The target is a Co-chaperone DjlA N-terminal domain-containing protein from Bacteroidota.

Target sequence: MASNDSSKNFQLGLLYLSHILISADGVIHEAEEKALIKFKEDEKIPTPLFDEFQRDVKTKKLSAIYQRGIEMMNKCTAAEKKKAFTHLFKLCAVDGSIHVKEVKLLLYSSKMTDADLNEIMVEAAKSLPK

Starting antibody Fv, with heavy (H:) and light (L:) chains each numbered sequentially: VH: QVQLVQSGAEVKKPGASVKVSCKASGYTFTSSSISWVRQAPGQGLEWMGVIKAGYTPTYAQKLQGRVTMTTDTSTSTAYMELRSLRSDDTAVYYCARVTRDDDEVWGQGTTVTVSS VL: DIQMTQSPSSLSASVGDRVTITCRASEDVLPFLSWYQQKPGKAPKLLIYAADDLQTGVPSRFSGSGSGTDFTLTISSLQPEDFATYYCQQRFGTYTFGQGTKLEIK

Predicted structure:
């Protein structure tokens, strides 16, 4: 049982899927890059893994990035999936609303990884501002 | 009522530039993206690029280097500039408001004719 | 950029017919596919977004399906006002269109 550390599978899955959320609109904002750096700090993602992710996003197609993220999530425990999707849901809700495109992405991804979306939404609601 | 009003028709010579404007009203301009699409006579729709105020635009690969998209938030206006015009740039140019919820509205179109 | 290929490129049909148009993406575009209707001299009109969600005010005879690379637009019972050109568009990072399908009256 991992007492306080994230697995490599969870760390990469979170980063790759977060990039898809940020990039799917076709526009990129510096503040969204800062969100990825905060995930690195909060989840104590080793610099070699973060560098691997950054190289991939500069050199690979969005579809390959998505597939890699799903592949990593499928190797995660149920607890790790819940934690990752909670982060992703919070990222979607940062502007105070949740949009169809973001919901579709999360629904599609939760289905591809057998994540419990109902449980994830309950957990994410606990961390939203009151 | 969401509305996009585009600038008027333009006639240009090869080698010149054109700048089409798209004035938005009825919504918070910075909350959604403006996509630019063109259609040559008798041809299909061609996506040119997308811009959102405060973000770096993304351009269609074919047009990279010739197109610049900008916004002016004080006038709620998006701009598309196409440089080094050729005869095959003759088209109707559209702007469209695009959102994550696909609450989409199109401008009326701007005809640009490039002829010698 | 992601290439979108529609089939067929043109189609003749009668009022009341069921019509199916397909769209294939060169890469996985998840469910991020839209369908448009365009009549001559008019701007395109969004019909369906996110593969299967109807835009407000679009008749229920229009439906969409698919995900990944293969998508379908269906008109269950063709009406006179449905004769137009139809385009698919992917919205996964870029916004490229298919080449169009012209639907003509038989």
């Amino acid at each position: 049982m991992a007492s306080n550390d994230s697995s490599k599978n969870f760390q990469l899955g979170l980063l790759y899927l977060s990039h898809i959320l940020i990039s799917a609109d076709g526009v990129i904002h510096e503040a969204e890059e800062k969100a990825l750096i905060k995930f690195k700090e909060d989840e104590k993602i080793p610099t070699p893994l973060f560098d691997e992710f950054q190289r991939d996003v500069k050199t690979k197609k969005l579809s390959a990035i998505y597939q890699r993220g799903i592949e990593m999530m499928n190797k995660c425990t149920a607890a790790e999936k819940k934690k990752a999707f909670t982060h992703l849901f919070k990222l979607c809700a940062v502007d105070g609303s949740i949009h169809v495109k973001e919901v579709k992405l999360l629904l599609y991804s939760s289905k591809m990884t057998d994540a419990d979306l109902n449980e994830i939404m309950v957990e994410a609601a606990k961390s939203l501002p009151k | 009522q969401v509305q996009l009003v585009q600038s008027g028709a333009e006639v240009k010579k090869p080698g010149a530039s054109v700048k089409v404007s798209c004035k938005a009203s009825g919504y918070t301009f910075t909350s959604s993206s403006i996509s630019w699409v063109r259609q040559a006579p008798g041809q299909g729709l061609e996506w040119m690029g997308v811009i959102k105020a405060g973000y770096t635009p993304t351009y269609a690969q074919k047009l990279q280097g010739r197109v610049t998209m900008t916004t002016d938030t004080s006038t709620s206006t998006a701009y598309m500039e196409l440089r080094s015009l050729r005869s095959d740039d003759t088209a109707v140019y559209y702007c469209a408001r695009v959102t994550r919820d696909d609450d989409e509205v199109w401008g009326q179109g701007t005809t640009v004719t490039v002829s010698s | 950029d992601i290439q979108m290929t529609q089939s067929p490129s043109s189609l003749s049909a009668s009022v009341g017919d069921r019509v199916t148009i397909t769209c294939r993406a060169s890469e996985d575009v998840l469910p991020f596919l839209s369908w448009y209707q365009q009549k001559p001299g008019k701007a395109p009109k969004l019909l369906i977004y996110a593969a299967d969600d109807l835009q407000t005010g679009v008749p229920s005879r229009f439906s969409g399906s698919g995900s990944g690379t293969d998508f379908t637009l269906t008109i269950s019972s063709l009406q006179p006002e449905d004769f137009a050109t139809y385009y698919c568009q992917q919205r996964f990072g870029t916004y490229t269109f298919g080449q169009g399908t012209k639907l003509e009256i038989k």

Every structure and binding effect described here is computed, and none is measured.

## Position L:95

What does arginine in place of L:Tyr95 do in CDR-L3? The modelled interface improves, and this mutant becomes the incumbent, the design on which further mutations are made.

The tyrosine lies against target Asp25 and hydrogen-bonds to its backbone. Arginine gives up that bond and brings a positive charge near target Lys101. Elsewhere, L:Ser67 meets target Tyr108 while L:Tyr49 leaves target Val100. These contacts do not readily explain the gain.

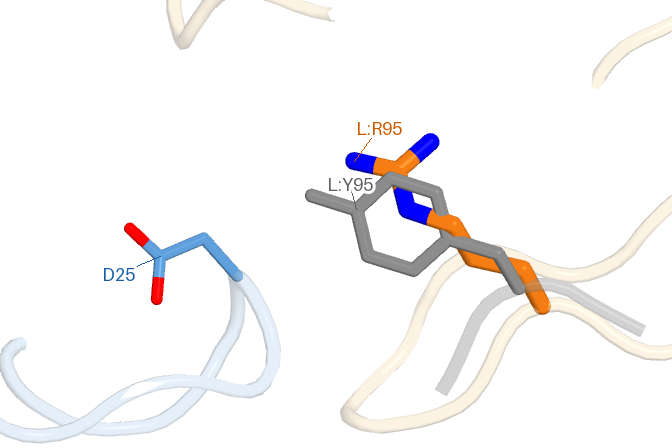
Arginine in place of L:Tyr95 beside target Asp25, with the old side chain gray, the new one orange and the target blue. In every panel, a dashed line is a polar contact in that particular model; the text goes by what most predictions agree on, which may be fewer bonds.

## Position L:93

How does glutamate fare in place of nearby L:Gly93? It is predicted to be harmful, so glycine stays.

Glycine makes a backbone-to-backbone hydrogen bond with target Ala24. Glutamate instead touches target Lys61 and Leu62, bonding to the latter's backbone. Other contacts appear, but L:Glu27 loses its packing against target Lys61, and L:Phe92 against target Ala24. A side chain here probably disturbs the loop's close fit.

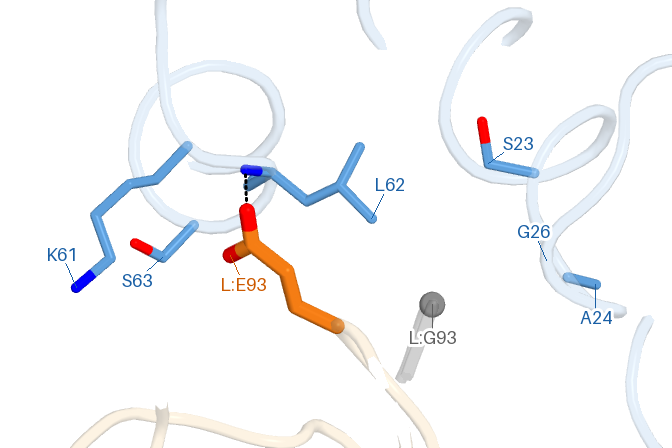
Glutamate in place of L:Gly93, with target Ala24, Lys61 and Leu62.

## Position H:101

What follows from tyrosine in place of H:Asp101 in CDR-H3? The modelled interface deteriorates sharply, and the incumbent stands.

Aspartate hydrogen-bonds to target His99 and the backbone of target Val100. Tyrosine keeps the first partner and trades the second for target Asp95, while H:Arg100 loses its salt bridge to that same Asp95 and its packing against target His99. The bulky ring seems to make its new bond at its neighbour's expense.

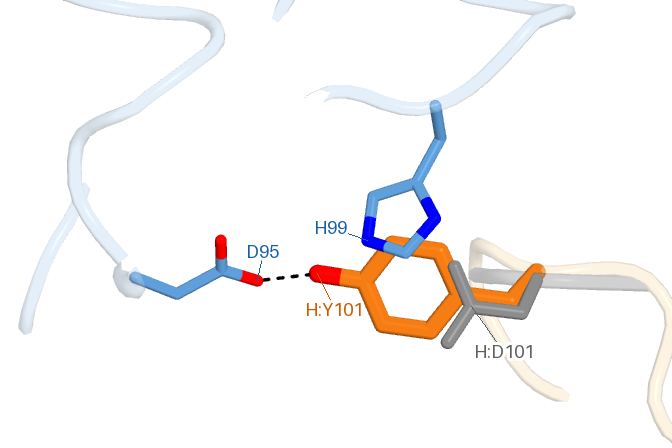
Tyrosine in place of H:Asp101 near target Asp95 and His99, with the old binder laid onto the new pose.

## Position L:31

And phenylalanine in place of L:Pro31, in CDR-L1? This mutation is predicted to be helpful and joins the incumbent.

Proline reaches only target Tyr108, whereas phenylalanine lies across Lys104, Leu105 and Tyr108 of that helix. The larger ring plausibly buries more nonpolar surface, which the carbon stem of a lysine can also supply.

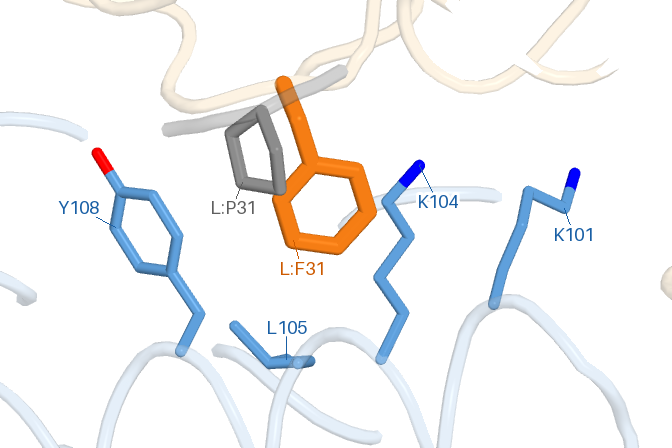
Phenylalanine in place of L:Pro31, with target Lys101, Lys104, Leu105 and Tyr108.

## Position L:93 again

What about a positive charge, arginine in place of L:Gly93? It is predicted to be very harmful and is dropped.

The model cannot place this mutant reliably, so we cannot say what becomes of glycine's bond to target Ala24. Since long side chains of both charges do poorly, the likelier problem is space or backbone shape.

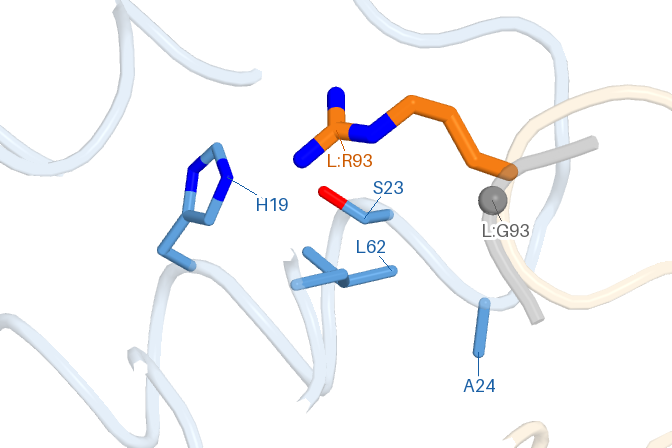
Arginine in place of L:Gly93, with target His19, Ser23, Ala24 and Leu62.

## Position L:95 again

What happens with tryptophan in place of L:Arg95? The swap is predicted to be harmless but brings no gain, and arginine remains.

Both side chains only graze target Asp25, though H:Arg100 picks up a hydrogen bond to target His99. Arginine's earlier advantage over tyrosine therefore probably does not depend on its charge.

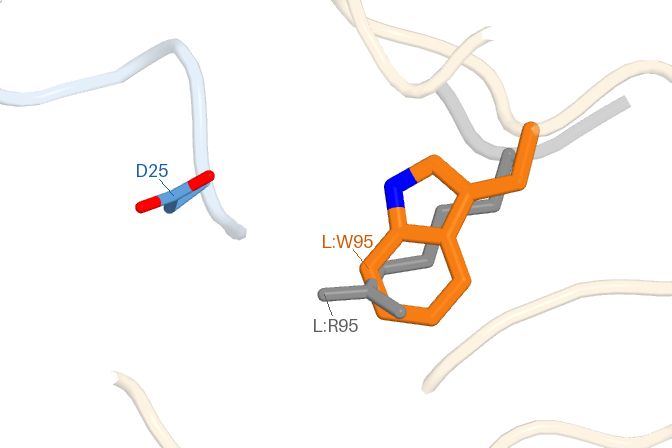
Tryptophan in place of L:Arg95 beside target Asp25.

## Positions H:52, H:56 and H:100

What if we combine phenylalanine in place of H:Lys52, leucine in place of H:Thr56 and alanine in place of H:Arg100? The modelled interface deteriorates greatly, and none is kept.

Phenylalanine rests on target Val27, which lysine only brushes, and neither residue at H:56 holds a steady contact. Alanine still touches target His99 but loses arginine's packing and salt bridge with target Glu102. That loss is a suspect, although this mutant cannot separate the three effects.

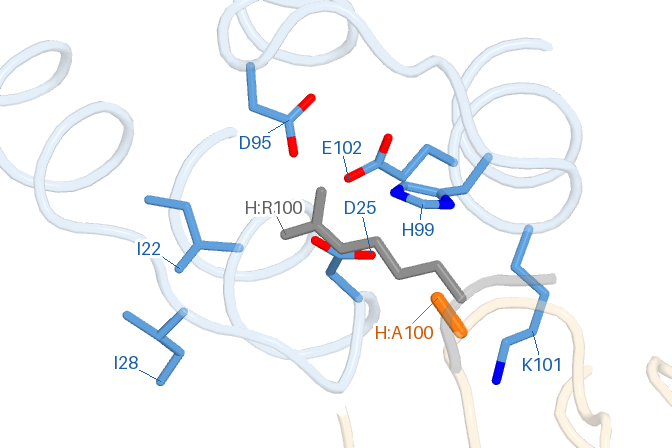
Alanine in place of H:Arg100, with target Asp95, His99 and Glu102.

## Position L:32

How does the design respond to serine in place of L:Phe32? The mutation is predicted to be strongly harmful, leaving the incumbent unchanged.

The ring sits against target Ala24 and Leu105, while serine scarcely reaches target Lys101. Target Leu105 also loses L:Phe31 and meets L:Leu30 instead. A small polar side chain presumably leaves this nonpolar patch poorly covered.

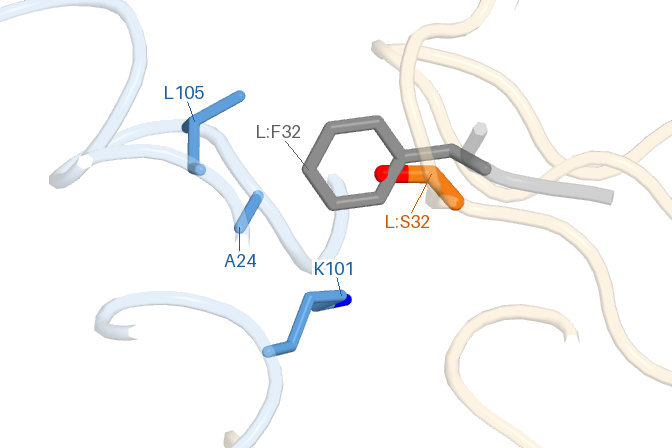
Serine in place of L:Phe32, with target Ala24, Lys101 and Leu105.

## Positions H:56, H:99 and L:28

What comes of glycine in place of H:Thr56, isoleucine in place of H:Thr99 and proline in place of L:Asp28? The modelled interface deteriorates badly, and all three are discarded.

Little changes directly: H:56 still has no steady partner, H:99 loses a faint touch on target Lys101, and L:28 still skims target Ser63. However, H:Asp101 loses its hydrogen bond to target His99. Glycine and proline alter backbone flexibility, so loop shape may be involved, but no single mutation can be blamed.

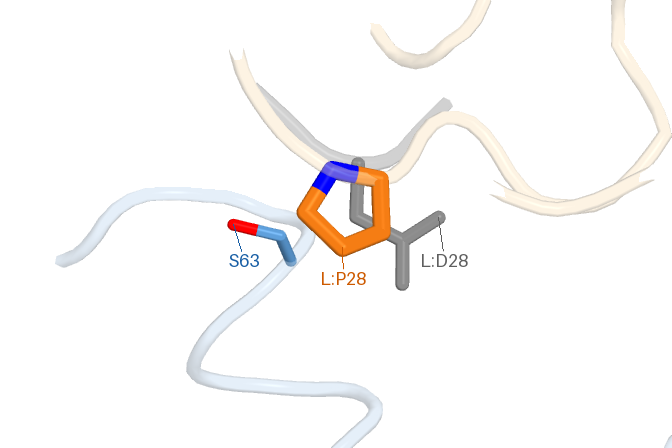
Proline in place of L:Asp28 beside target Ser63.

## Positions H:100, H:102 and L:32

Where do we land with aspartate in place of H:Arg100, isoleucine in place of H:Asp102 and tyrosine in place of L:Phe32? Together they are predicted to be harmless, with no advantage, so the incumbent holds.

The heavy chain gives up salt bridges to target Glu102 and Lys101, and H:Asp100 takes over from H:Asp101 in hydrogen-bonding to target His99. Tyrosine keeps target Ala24 but not Leu105. The contacts leave the even result unexplained, though it suggests these bridges are not indispensable.

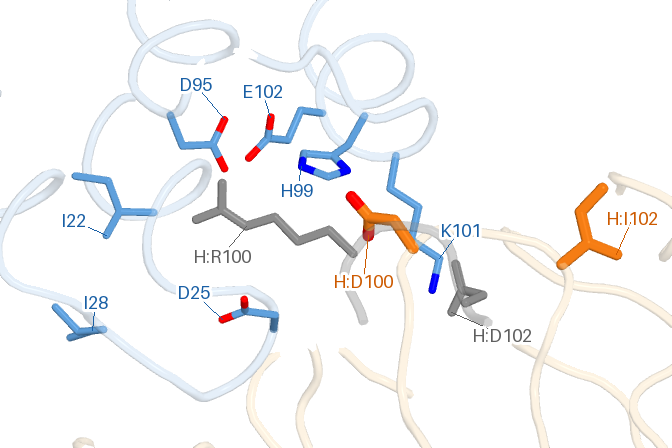
Aspartate in place of H:Arg100 and isoleucine in place of H:Asp102, with target His99, Lys101 and Glu102.

## Position L:49

What does aspartate in place of the framework residue L:Tyr49 do? The modelled interface neither improves nor deteriorates, and tyrosine stays.

Tyrosine has no steady contact in the incumbent, whereas aspartate forms a salt bridge with target Lys101. The attraction may only repay the cost of stripping water from the two charges.

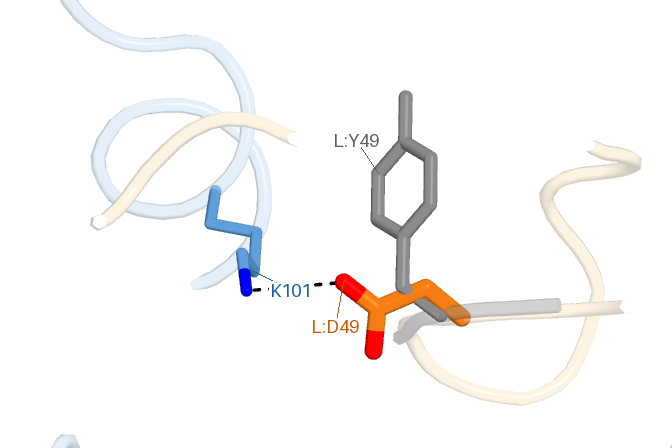
Aspartate in place of L:Tyr49 beside target Lys101.

## Positions H:33, L:32 and L:53

How about asparagine in place of H:Ser33, tyrosine in place of L:Phe32 and glutamate in place of L:Asp53? The modelled interface improves, and all three enter the incumbent.

Asparagine reaches target Val27, where serine has no lasting contact. Tyrosine again holds target Ala24 and releases Leu105. Glutamate, a carbon longer than aspartate, preserves the salt bridge to target Lys104 and also touches target Val100. The added reach may help, but the credit belongs to the set.

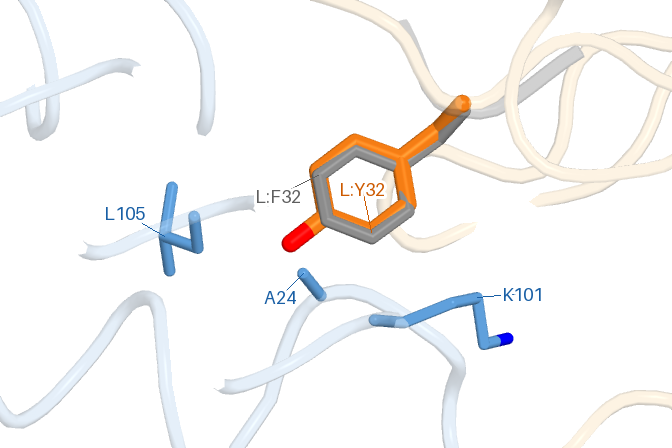
Tyrosine in place of L:Phe32, with target Ala24, Lys101 and Leu105.

## Position L:30

What should we expect from lysine in place of L:Leu30? It is predicted to be harmful, and leucine is retained.

Lysine keeps leucine's contacts with target Tyr66 and Tyr108 and adds Leu105. Its neighbours shift: L:Asp28 and L:Tyr32 gain contacts, but L:Phe31 leaves target Lys101 and Leu105, and L:Glu27 loses its hydrogen bond to target Ser63. A charge probably suits this largely nonpolar surface less well.

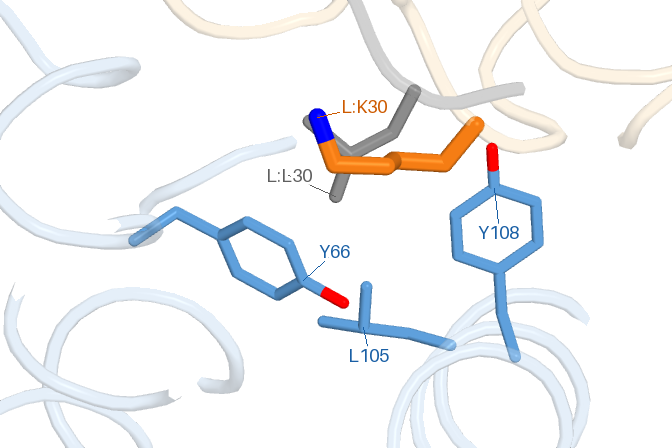
Lysine in place of L:Leu30, with target Tyr66, Leu105 and Tyr108.

## Position H:33

What if serine returns in place of H:Asn33? The reversal is predicted to be harmless, though no better, so asparagine stays.

Packing against target Val27 fades to a light touch at no evident cost. The earlier triple mutant's gain therefore probably comes from L:Tyr32, L:Glu53 or both.

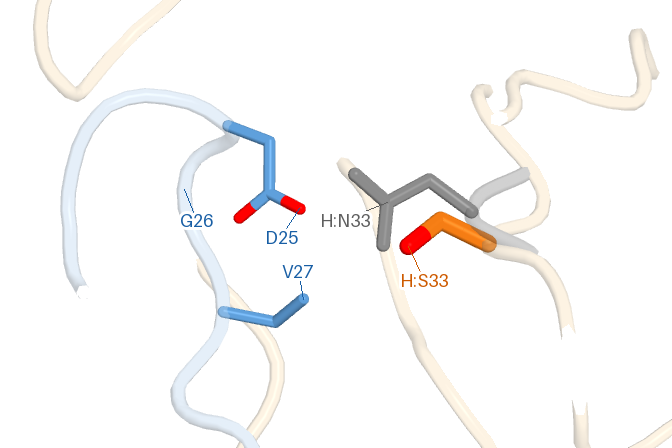
Serine in place of H:Asn33, with target Asp25, Gly26 and Val27.

## What the target wants

The best design overall carries H:Asn33, L:Phe31, L:Tyr32, L:Glu53 and L:Arg95. It is predicted to be far better than the start, and its interface is modelled with confidence.

Final sequence: VH: QVQLVQSGAEVKKPGASVKVSCKASGYTFTSSNISWVRQAPGQGLEWMGVIKAGYTPTYAQKLQGRVTMTTDTSTSTAYMELRSLRSDDTAVYYCARVTRDDDEVWGQGTTVTVSS VL: DIQMTQSPSSLSASVGDRVTITCRASEDVLFYLSWYQQKPGKAPKLLIYAADELQTGVPSRFSGSGSGTDFTLTISSLQPEDFATYYCQQRFGTRTFGQGTKLEIK

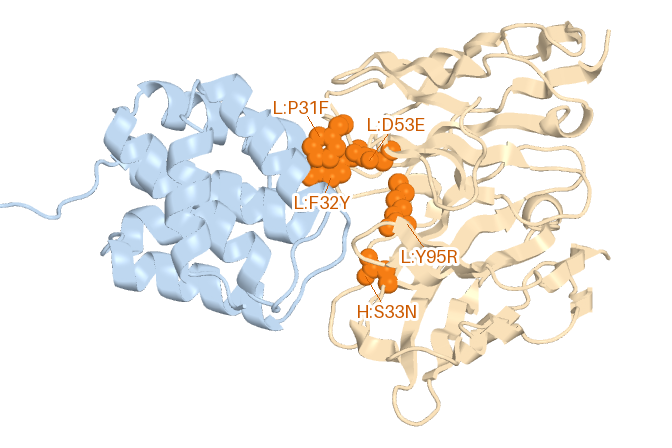
The whole final complex, with the target pale blue, the binder pale orange and side chains that differ from the start as orange spheres.

The predictions favor nonpolar and aromatic cover from CDR-L1: leucine at L:30 against target Tyr66 and Tyr108, phenylalanine at L:31 along the target helix from Lys101 to Tyr108, and a ring at L:32 over target Ala24. Beside them, L:Phe92 covers target Ile20 and Leu62, and glycine is preferred at L:93 for the backbone approach to target Ala24.

Polar contacts complete the modelled site. L:Glu27 pairs with target Lys61, L:Asp52 and L:Glu53 pair with target Lys104, and H:Asp101 bonds to target His99. H:Arg100 bridges target Glu32, Asp95 and Glu102, and H:Asp102 bridges target Lys101, although one combination replaces both without predicted loss.

The predictions disfavor long charged side chains at L:93, lysine at L:30, serine at L:32 and tyrosine at H:101. They favor filling the nonpolar surface while keeping neighbouring contacts intact, and an extra salt bridge alone need not bring a gain.